Fitting a minibinder to the abasic site processing protein

This site on the abasic site processing protein mixes aromatic rings with positively charged lysines. A binder has to displace water from that surface while giving any buried polar group a new partner. Here a 68-residue minibinder was altered in rounds, each compared with the baseline, meaning the best design up to that point. All structures and changes in binding were computed, not measured in the lab.

Target sequence: MCYYNGQRVSREEFIRLMDLEKAVMNYDFLDQEIHEGFNYGNIAVLRPTEDKCNFDIVQMEWGFIPSYIKNRDDVKKMRFGYKDGAGKWHQAYTTLNAKGEELLLKDENTGREKMFRKAALERRCLILSSEFYEWRHIYRLNKKTNQPLKTADKYPYHIGLINKEYFFIAAIWQNWTDKDTGETVDTVALVTTEANSLMKQIHNSKNRMPTMLPDELAWEWMMSDLTEEQITELATYQINSNEMEAYTIEKEFKTTGTPTKAFVYEGVPELTYEV

Starting binder sequence: MFELDEDDFDLFNKKQWIRVAKKLAKISPDYKEVYEEMKKAKDDEEIIKILRKYKEMFGGLHPEALLR

The two are predicted to dock like this:
């Protein structure tokens, strides 16, 4: 617990005193409507100050880059895959997401588990978001056999929290420096957890969701000294479906100029919001 | 946003996948062969066959971001 103005404060009061809305208004990059991880662009991140009594709102590159990656060419190889000198293909590993269940696993085999563990212990942060998008897979029935067709129709959804303009997603970060050019950037991975009942309906092909943390838990994730058990508990937190709101949007929503506008499709089952 | 996998290969049509492959070929010469094969495809079914043939090269990618 940090002391503020010589007072002891609860986590709830600390969050309220941080004047988050005013800080958000001071950063022009927070006015962007869609943050797309697919192009490895910058996103807004809350990161603790060094003394862990306050926070900064910064831009980070979405797509965690471990420190052992030498330069931007090797980042491309990691993100898009490459063929080595023996002709073997090395699969892409984009590091946009980190599974909450796996952040702290120890594995001597690959750098992927090693790359997230230290960040989960020492460099936790929060992604500031207003919404996210997922594609729902709907399998029509064959009228003759009454069996589901093999190929799904796919519908995009806008997803957020009820009555919240913004919310926090658990994240971990890594500073990275290109050893050839000296370019230095902070990079971030979004933490995911198992889908709740709502997201099992929407993201039904993969059954994952962002680890969306309520304000009190978000501040504990970012600000507190946590045990490994506590880190895993927060990283796998599953927000209740009844706190969320989701609706279908146009399939071309990224290019329409109205990316958050609702669009009704016939034949798409209604969502249920049970816990 | 989550990574697409093999079940999502039919999310995009032939024209869109050719655009994805073209952009990948600009990023990495290893994708040039895939792009050239896709340009010869007659329909979406042939595109899916090419994607399955090269599925290791499409694992872990987010092709939606490349459709600009």
């Amino acid at each position: 617990m940090c002391y503020y103005n010589g007072q002891r404060v609860s986590r709830e009061e600390f969050i309220r005193l941080m004047d988050l809305e005013k800080a958000v208004m001071n950063y022009d990059f927070l006015d962007q409507e869609i943050h797309e991880g697919f192009n490895y662009g910058n996103i807004a991140v809350l990161r603790p100050t060094e003394d862990k009594c306050n926070f900064d709102i910064v831009q980070m590159e979405w797509g965690f880059i471990p420190s052992y990656i030498k330069n931007r060419d090797d980042v491309k190889k990691m993100r898009f895959g490459y063929k080595d000198g023996a002709g073997k293909w090395h699969q892409a590993y984009t590091t946009l997401n980190a599974k909450g269940e796996e952040l702290l696993l120890k594995d001597e085999n690959t750098g992927r588990e090693k790359m997230f563990r230290k960040a989960a212990l020492e460099r936790r942060c929060l992604i500031l978001s207003s919404e996210f998008y997922e594609w729902r897979h709907i399998y029509r029935l064959n009228k003759k056999t009454n069996q589901p067709l093999k190929t799904a129709d796919k519908y995009p959804y806008h997803i957020g929290l009820i009555n919240k303009e913004y919310f926090f997603i658990a994240a971990i970060w890594q500073n990275w420096t290109d050893k050839d050019t000296g370019e230095t950037v902070d990079t971030v991975a979004l933490v995911t957890t198992e889908a709740n009942s709502l997201m099992k309906q929407i993201h039904n092909s993969k059954n994952r969701m962002p680890t969306m943390l309520p304000d009190e838990l978000a501040w504990e994730w970012m600000m507190s000294d946590l045990t490994e058990e506590q880190i895993t508990e927060l990283a796998t937190y599953q927000i209740n479906s009844n706190e969320m709101e989701a609706y279908t949007i146009e399939k071309e929503f990224k290019t329409t100029g109205t990316p958050t506008k609702a669009f009704v499709y016939e034949g798409v089952p209604e969502l249920t919001y049970e816990v | 946003m989550f990574e697409l996998d093999e079940d999502d290969f039919d999310l995009f049509n032939k024209k869109q996948w050719i655009r994805v492959a073209k952009k990948l070929a600009k990023i990495s010469p290893d994708y040039k062969e895939v792009y050239e094969e896709m340009k010869k495809a007659k329909d979406d079914e042939e595109i899916i066959k090419i994607l399955r043939k090269y599925k290791e090269m499409f694992g872990g990618l987010h092709p939606e971001a490349l459709l600009r």

Round 1 made A65M in the binder's fourth helix, and the predicted outcome was a more stable complex. Alanine had only grazed target N39, whereas methionine reached target Y40 and L96, probably burying more nonpolar surface. The backbone of binder G59 also gained a hydrogen bond to target Q91. A65M entered the baseline.

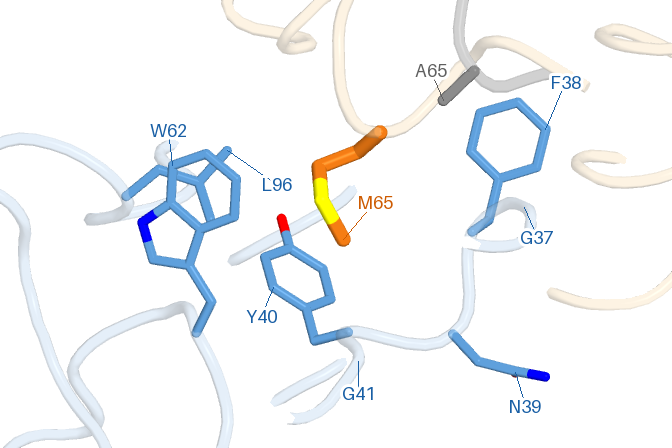
A65M, with the old side chain gray, the new one orange, and target residues including Y40, W62 and L96 blue. These views use one predicted model apiece and draw its polar contacts as dashes; the text follows the consensus of the predictions, so the two can differ.

Round 2 considered L11I, in the binder's N-terminal loop, which was expected to leave binding about the same. Both isomers lay against target W135 and K154, suggesting that this spot accepted either branching pattern. The baseline kept leucine.

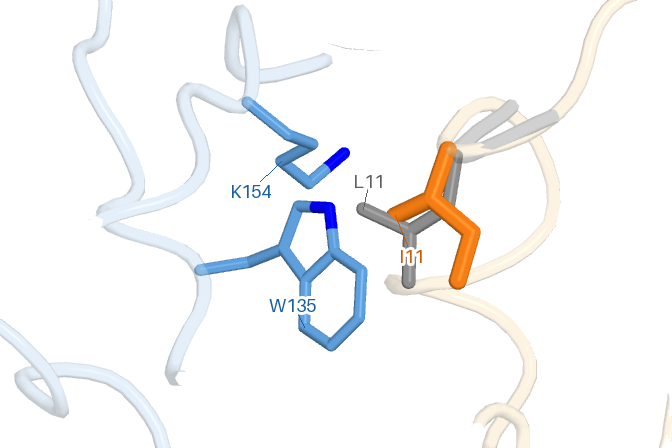
L11I beside target W135 and K154.

Round 3 modelled the loop substitution L61I on the target: a probable wash. Leucine had touched target F80 and A92, and isoleucine kept only F80. The binder shifted, gaining and losing contacts elsewhere in a trade that may have evened out. The baseline stood.

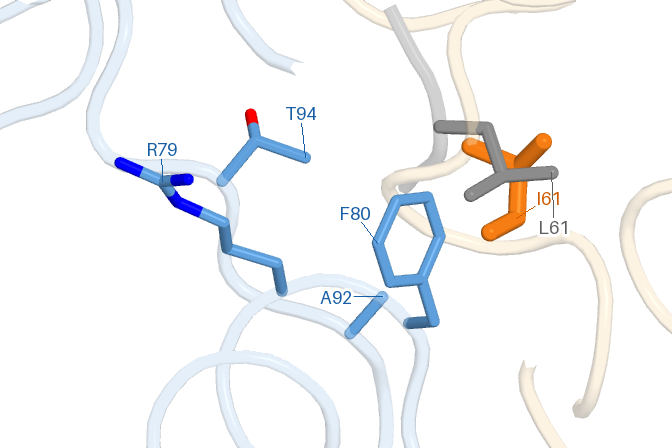
L61I near target F80, A92 and T94.

Round 4 tried L24Y in the first helix: a far worse predicted binder. Leucine had rested on target F38 and F80, but the variant could not be placed reliably and was dropped. Tyrosine's larger, polar-tipped ring may not have fitted against those phenylalanines.

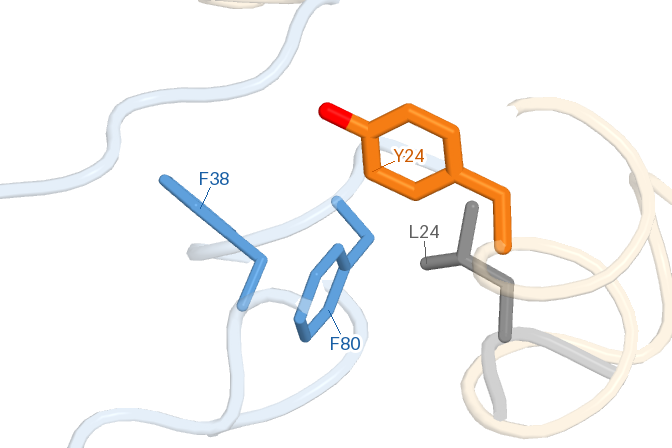
L24Y with target F38 and F80.

Round 5 made G60K, in the loop after the third helix, and the computed outcome was a much less stable complex. Glycine had brushed target Q91, A92 and T94. With lysine no dependable binding arrangement emerged, perhaps because the loop needed glycine's small size or unusual backbone angles. Glycine stayed.

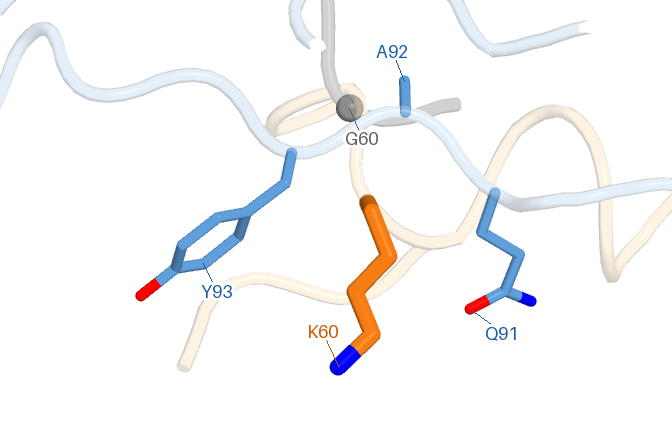
G60K with target Q91, A92 and Y93.

Round 6 considered L4Y, D8V and L11M, which together were predicted to worsen binding. Position 4 made no lasting contact in either form. Valine gave up aspartate's salt bridge to target K206, and methionine only skimmed target K154, where leucine had engaged both it and W135. The binder also shifted. Either loss could have mattered, and the whole set was discarded.

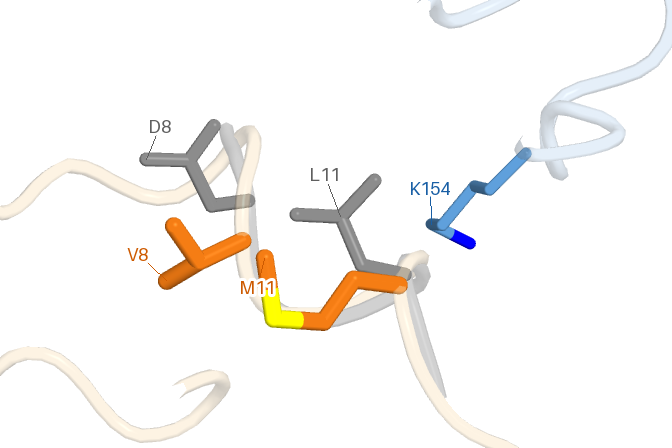
L11M and D8V near target K154, with the old binder laid onto the new pose.

Round 7 modelled V20E, K23W and H62I on the target: a probable severe impairment. In the binder's first helix, V20 had lightly touched target F38 and K23 had leaned on it, while binder loop residue H62 had sat against target T94 and L96. The variant's placement was too uncertain to interpret, and no single substitution could be blamed. None was kept.

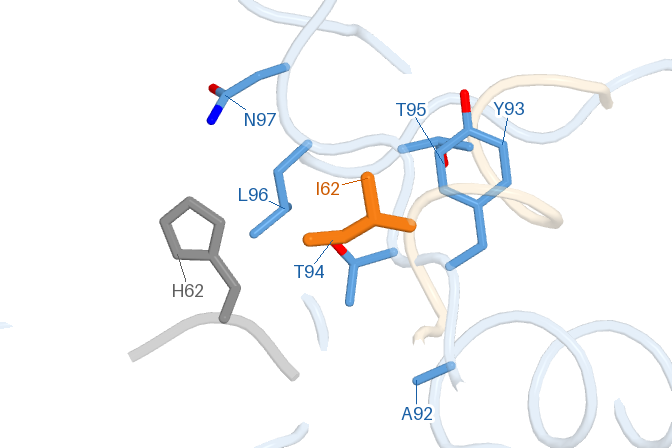
H62I near target T94 and L96, with the variant laid onto the earlier design's pose.

Round 8 tried M65F: essentially no change in predicted binding. Phenylalanine retained methionine's contact with target L96 but lost Y40, so added bulk apparently brought no net benefit. Methionine remained in the baseline.

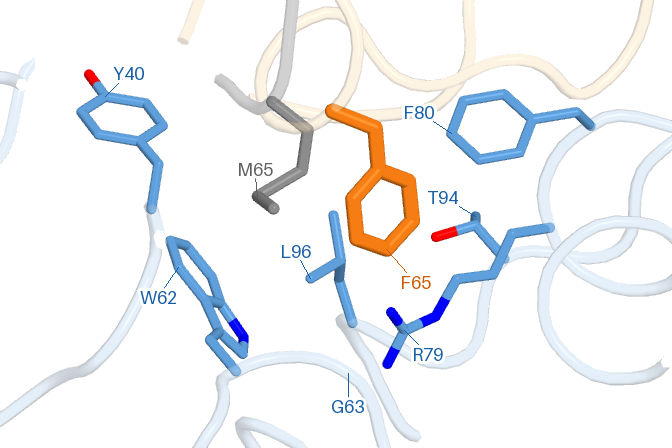
M65F among target Y40, W62, F80 and L96.

Round 9 made M57L in the third helix, with the predicted outcome of a greatly destabilized complex. Methionine had pressed against target W89, and the leucine variant found no convincing position. A flexible, unbranched chain may have followed the tryptophan ring in a way leucine could not. The substitution was rejected.

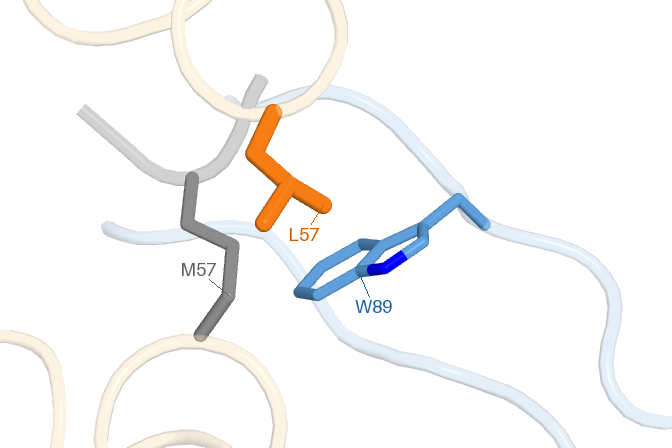
M57L with target W89.

Round 10 considered M65L, which was expected to improve binding. Methionine had contacted target Y40 and L96, whereas leucine met N39, Y40 and W62. The binder shifted, bringing its M1 to target L190 and its R19 to target T255, while its F2 exchanged target T192, H203 and R208 for W135. Since leucine surpassed both methionine and phenylalanine, shape probably mattered more than size, perhaps by permitting this shift. M65L joined the baseline.

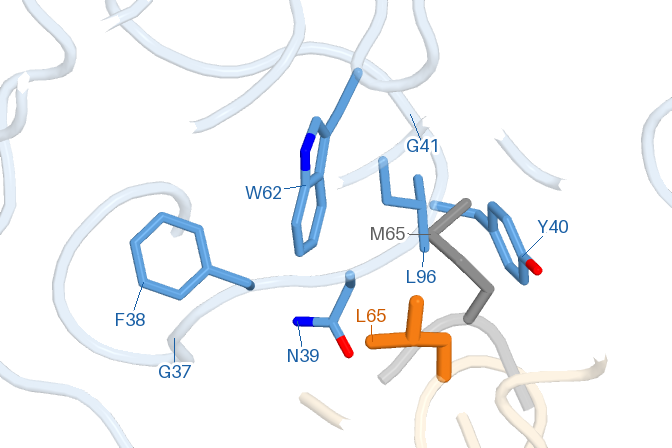
M65L among target N39, Y40, W62 and L96.

Round 11 modelled F2Y, near the N-terminus, on the target: probably neutral. The ring stayed against target K206 but swapped W135 for H203, and binder R19 lost target T255. This end of the binder seemed able to settle in comparable ways, and the baseline was unchanged.

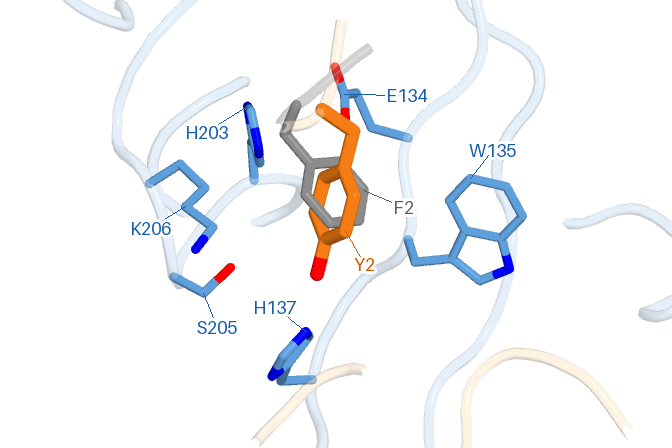
F2Y near target W135, H203 and K206.

Round 12 tried Y31D in the second helix: a much poorer binder by prediction. Tyrosine had hydrogen-bonded to the backbone of target F80 and lain against target W89. Short, charged aspartate could presumably do neither job, although the variant gave no trustworthy structure of the complex to confirm this. Tyrosine was retained.

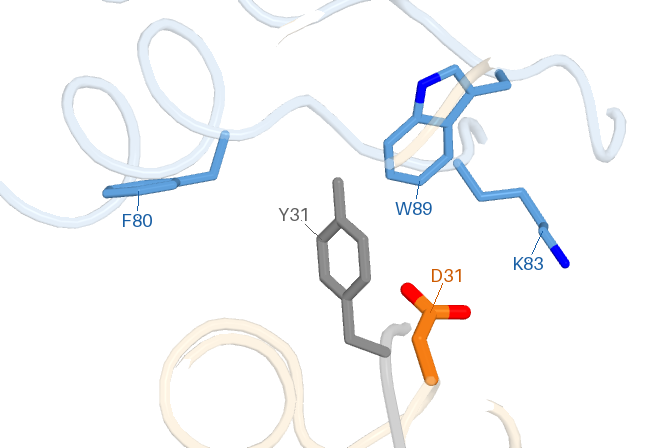
Y31D near target F80, K83 and W89, with the variant laid onto the earlier design's pose.

Round 13 combined L11I, D30Y and G59M, and the computed outcome was a more stable complex. Isoleucine preserved the contacts with target W135 and K154. In the second helix, tyrosine kept aspartate's contact with target W89 and its hydrogen bond to the K83 backbone, and added packing against Y82 and K83. Methionine settled onto target Q91, which glycine had scarcely reached. Elsewhere, binder M1 gained target M209, while losses included the salt bridge from binder R68 to target E36.

L11I alone had been neutral on an earlier baseline, so the gain plausibly came from D30Y, G59M or both, though neither was tested separately. All three were carried forward.

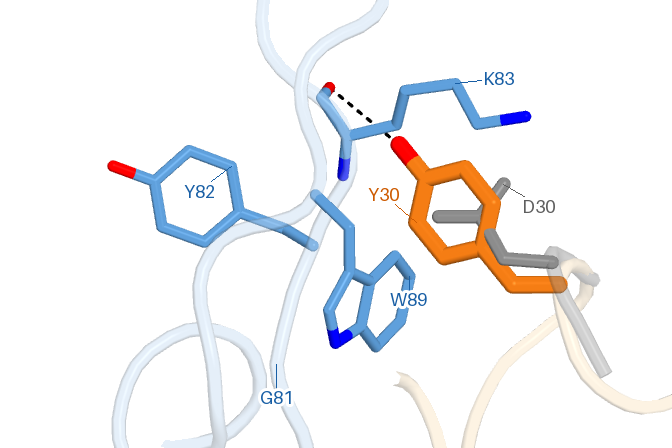
D30Y beside target Y82, K83 and W89.

Round 14 considered I11E, which was predicted to weaken binding. Glutamate still lay against target W135 and K154 and even hydrogen-bonded to H137, but binder D8 lost its own bond to that histidine, and the contacts of binder M1 and F2 rearranged. Stripping water from a carboxylate in an already acidic loop may have cost more than the new bond returned. Isoleucine stayed.

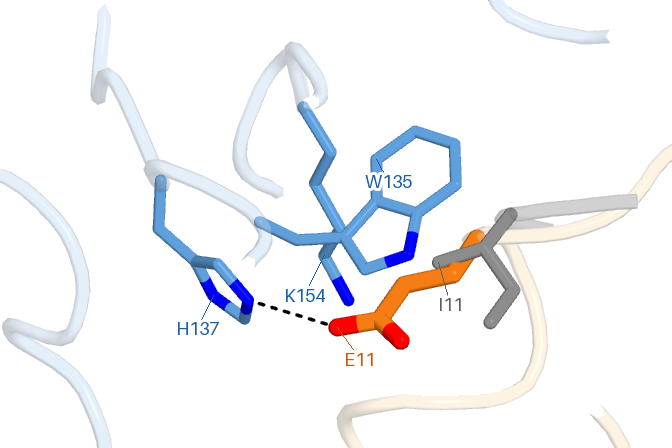
I11E beside target W135, H137 and K154.

Round 15 modelled D5Y, in the same loop, on the target: a probable impairment. Aspartate had formed a salt bridge with target K206, whereas tyrosine merely rested against it. Charge pairing was apparently worth more here than ring contact, and the baseline kept aspartate.

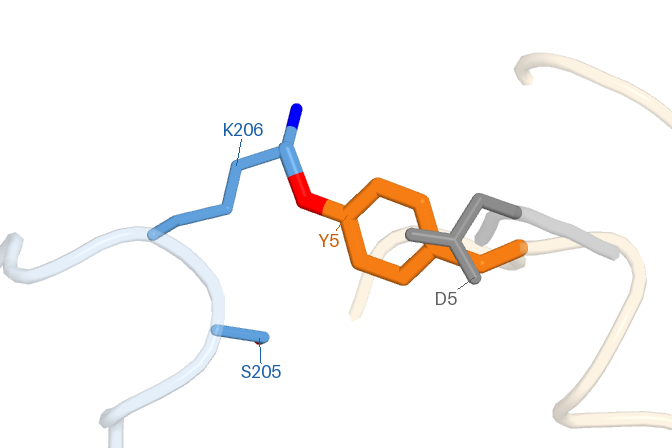
D5Y beside target S205 and K206.

Round 16 tried D10W: a worse predicted binder. Aspartate had both touched and salt-bridged target K154. Tryptophan lay on target T151 instead, and neighbouring binder I11 also lost K154. New contacts near the binder's C-terminus seemingly did not make up for releasing that lysine, and D10W was dropped.

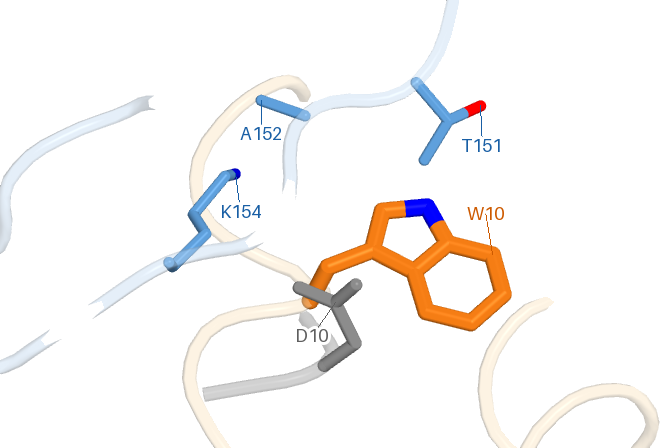
D10W near target T151, A152 and K154.

Round 17 combined D8E, D10E and M59S, and the predicted outcome was a far less stable complex. Binder E8 lost aspartate's salt bridge to target K206 and hydrogen bond to H137, instead resting on H137 and bonding to S205. Binder E10 lost the bridge to target K154, while S59 still touched target Q91. Binder F2 and I11 both came off target W135, and binder M1 off target M209. The longer acids may have misaligned the loop despite keeping its charge, but their effect could not be separated from that of M59S. None was adopted.

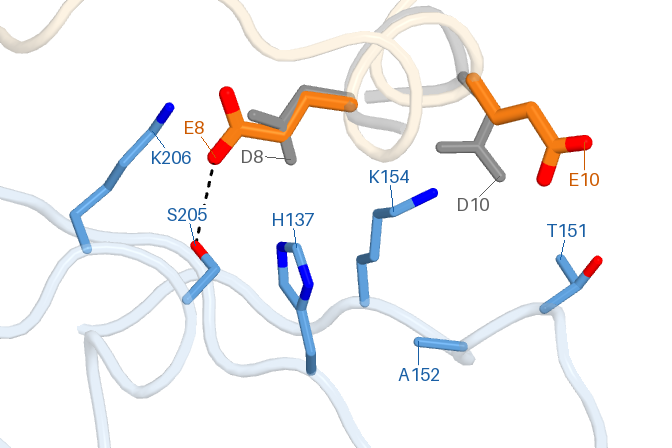
D8E and D10E near target H137, K154, S205 and K206.

The best design overall was the baseline from round 13. It carried L11I, D30Y, G59M and A65L relative to the start and was predicted to bind far better, with a confidently modelled interface.

Final binder sequence: MFELDEDDFDIFNKKQWIRVAKKLAKISPYYKEVYEEMKKAKDDEEIIKILRKYKEMFMGLHPELLLR

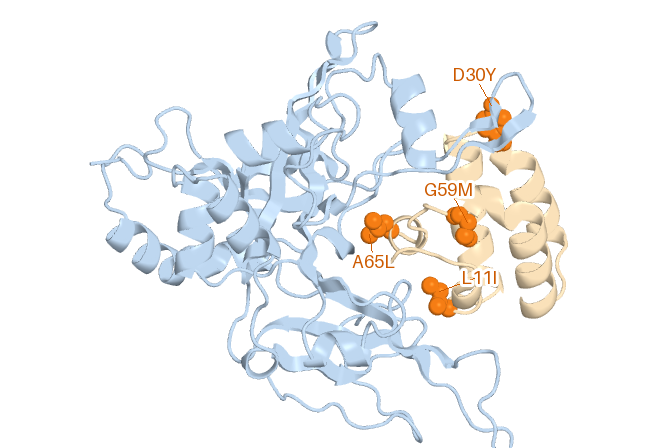
The whole final complex, with the target pale blue, the binder pale orange and the side chains that differ from the start as orange spheres.

At the target's aromatic residues, the predictions favored closely fitted, largely nonpolar side chains. Binder L24, I27 and L61 covered target F80, while binder Y30, Y31 and M57 met target W89, with both tyrosines also hydrogen-bonding to the target backbone. Binder H62 lay against target Y40, T94 and L96, and leucine was the best residue tried at binder position 65, beside target Y40 and W62. At target K154 and K206, the predictions favored aspartates at binder positions 5 and 10, and probably 8, with leucine or isoleucine at position 11 against target W135.

They argued against trading those salt bridges for aromatic rings, putting an acid at binder position 11 or 31, enlarging binder L24 to tyrosine or G60 to lysine, and even replacing binder M57 with leucine. The favored binder offered well-shaped hydrophobic groups to the target's rings and short acidic side chains to those two lysines.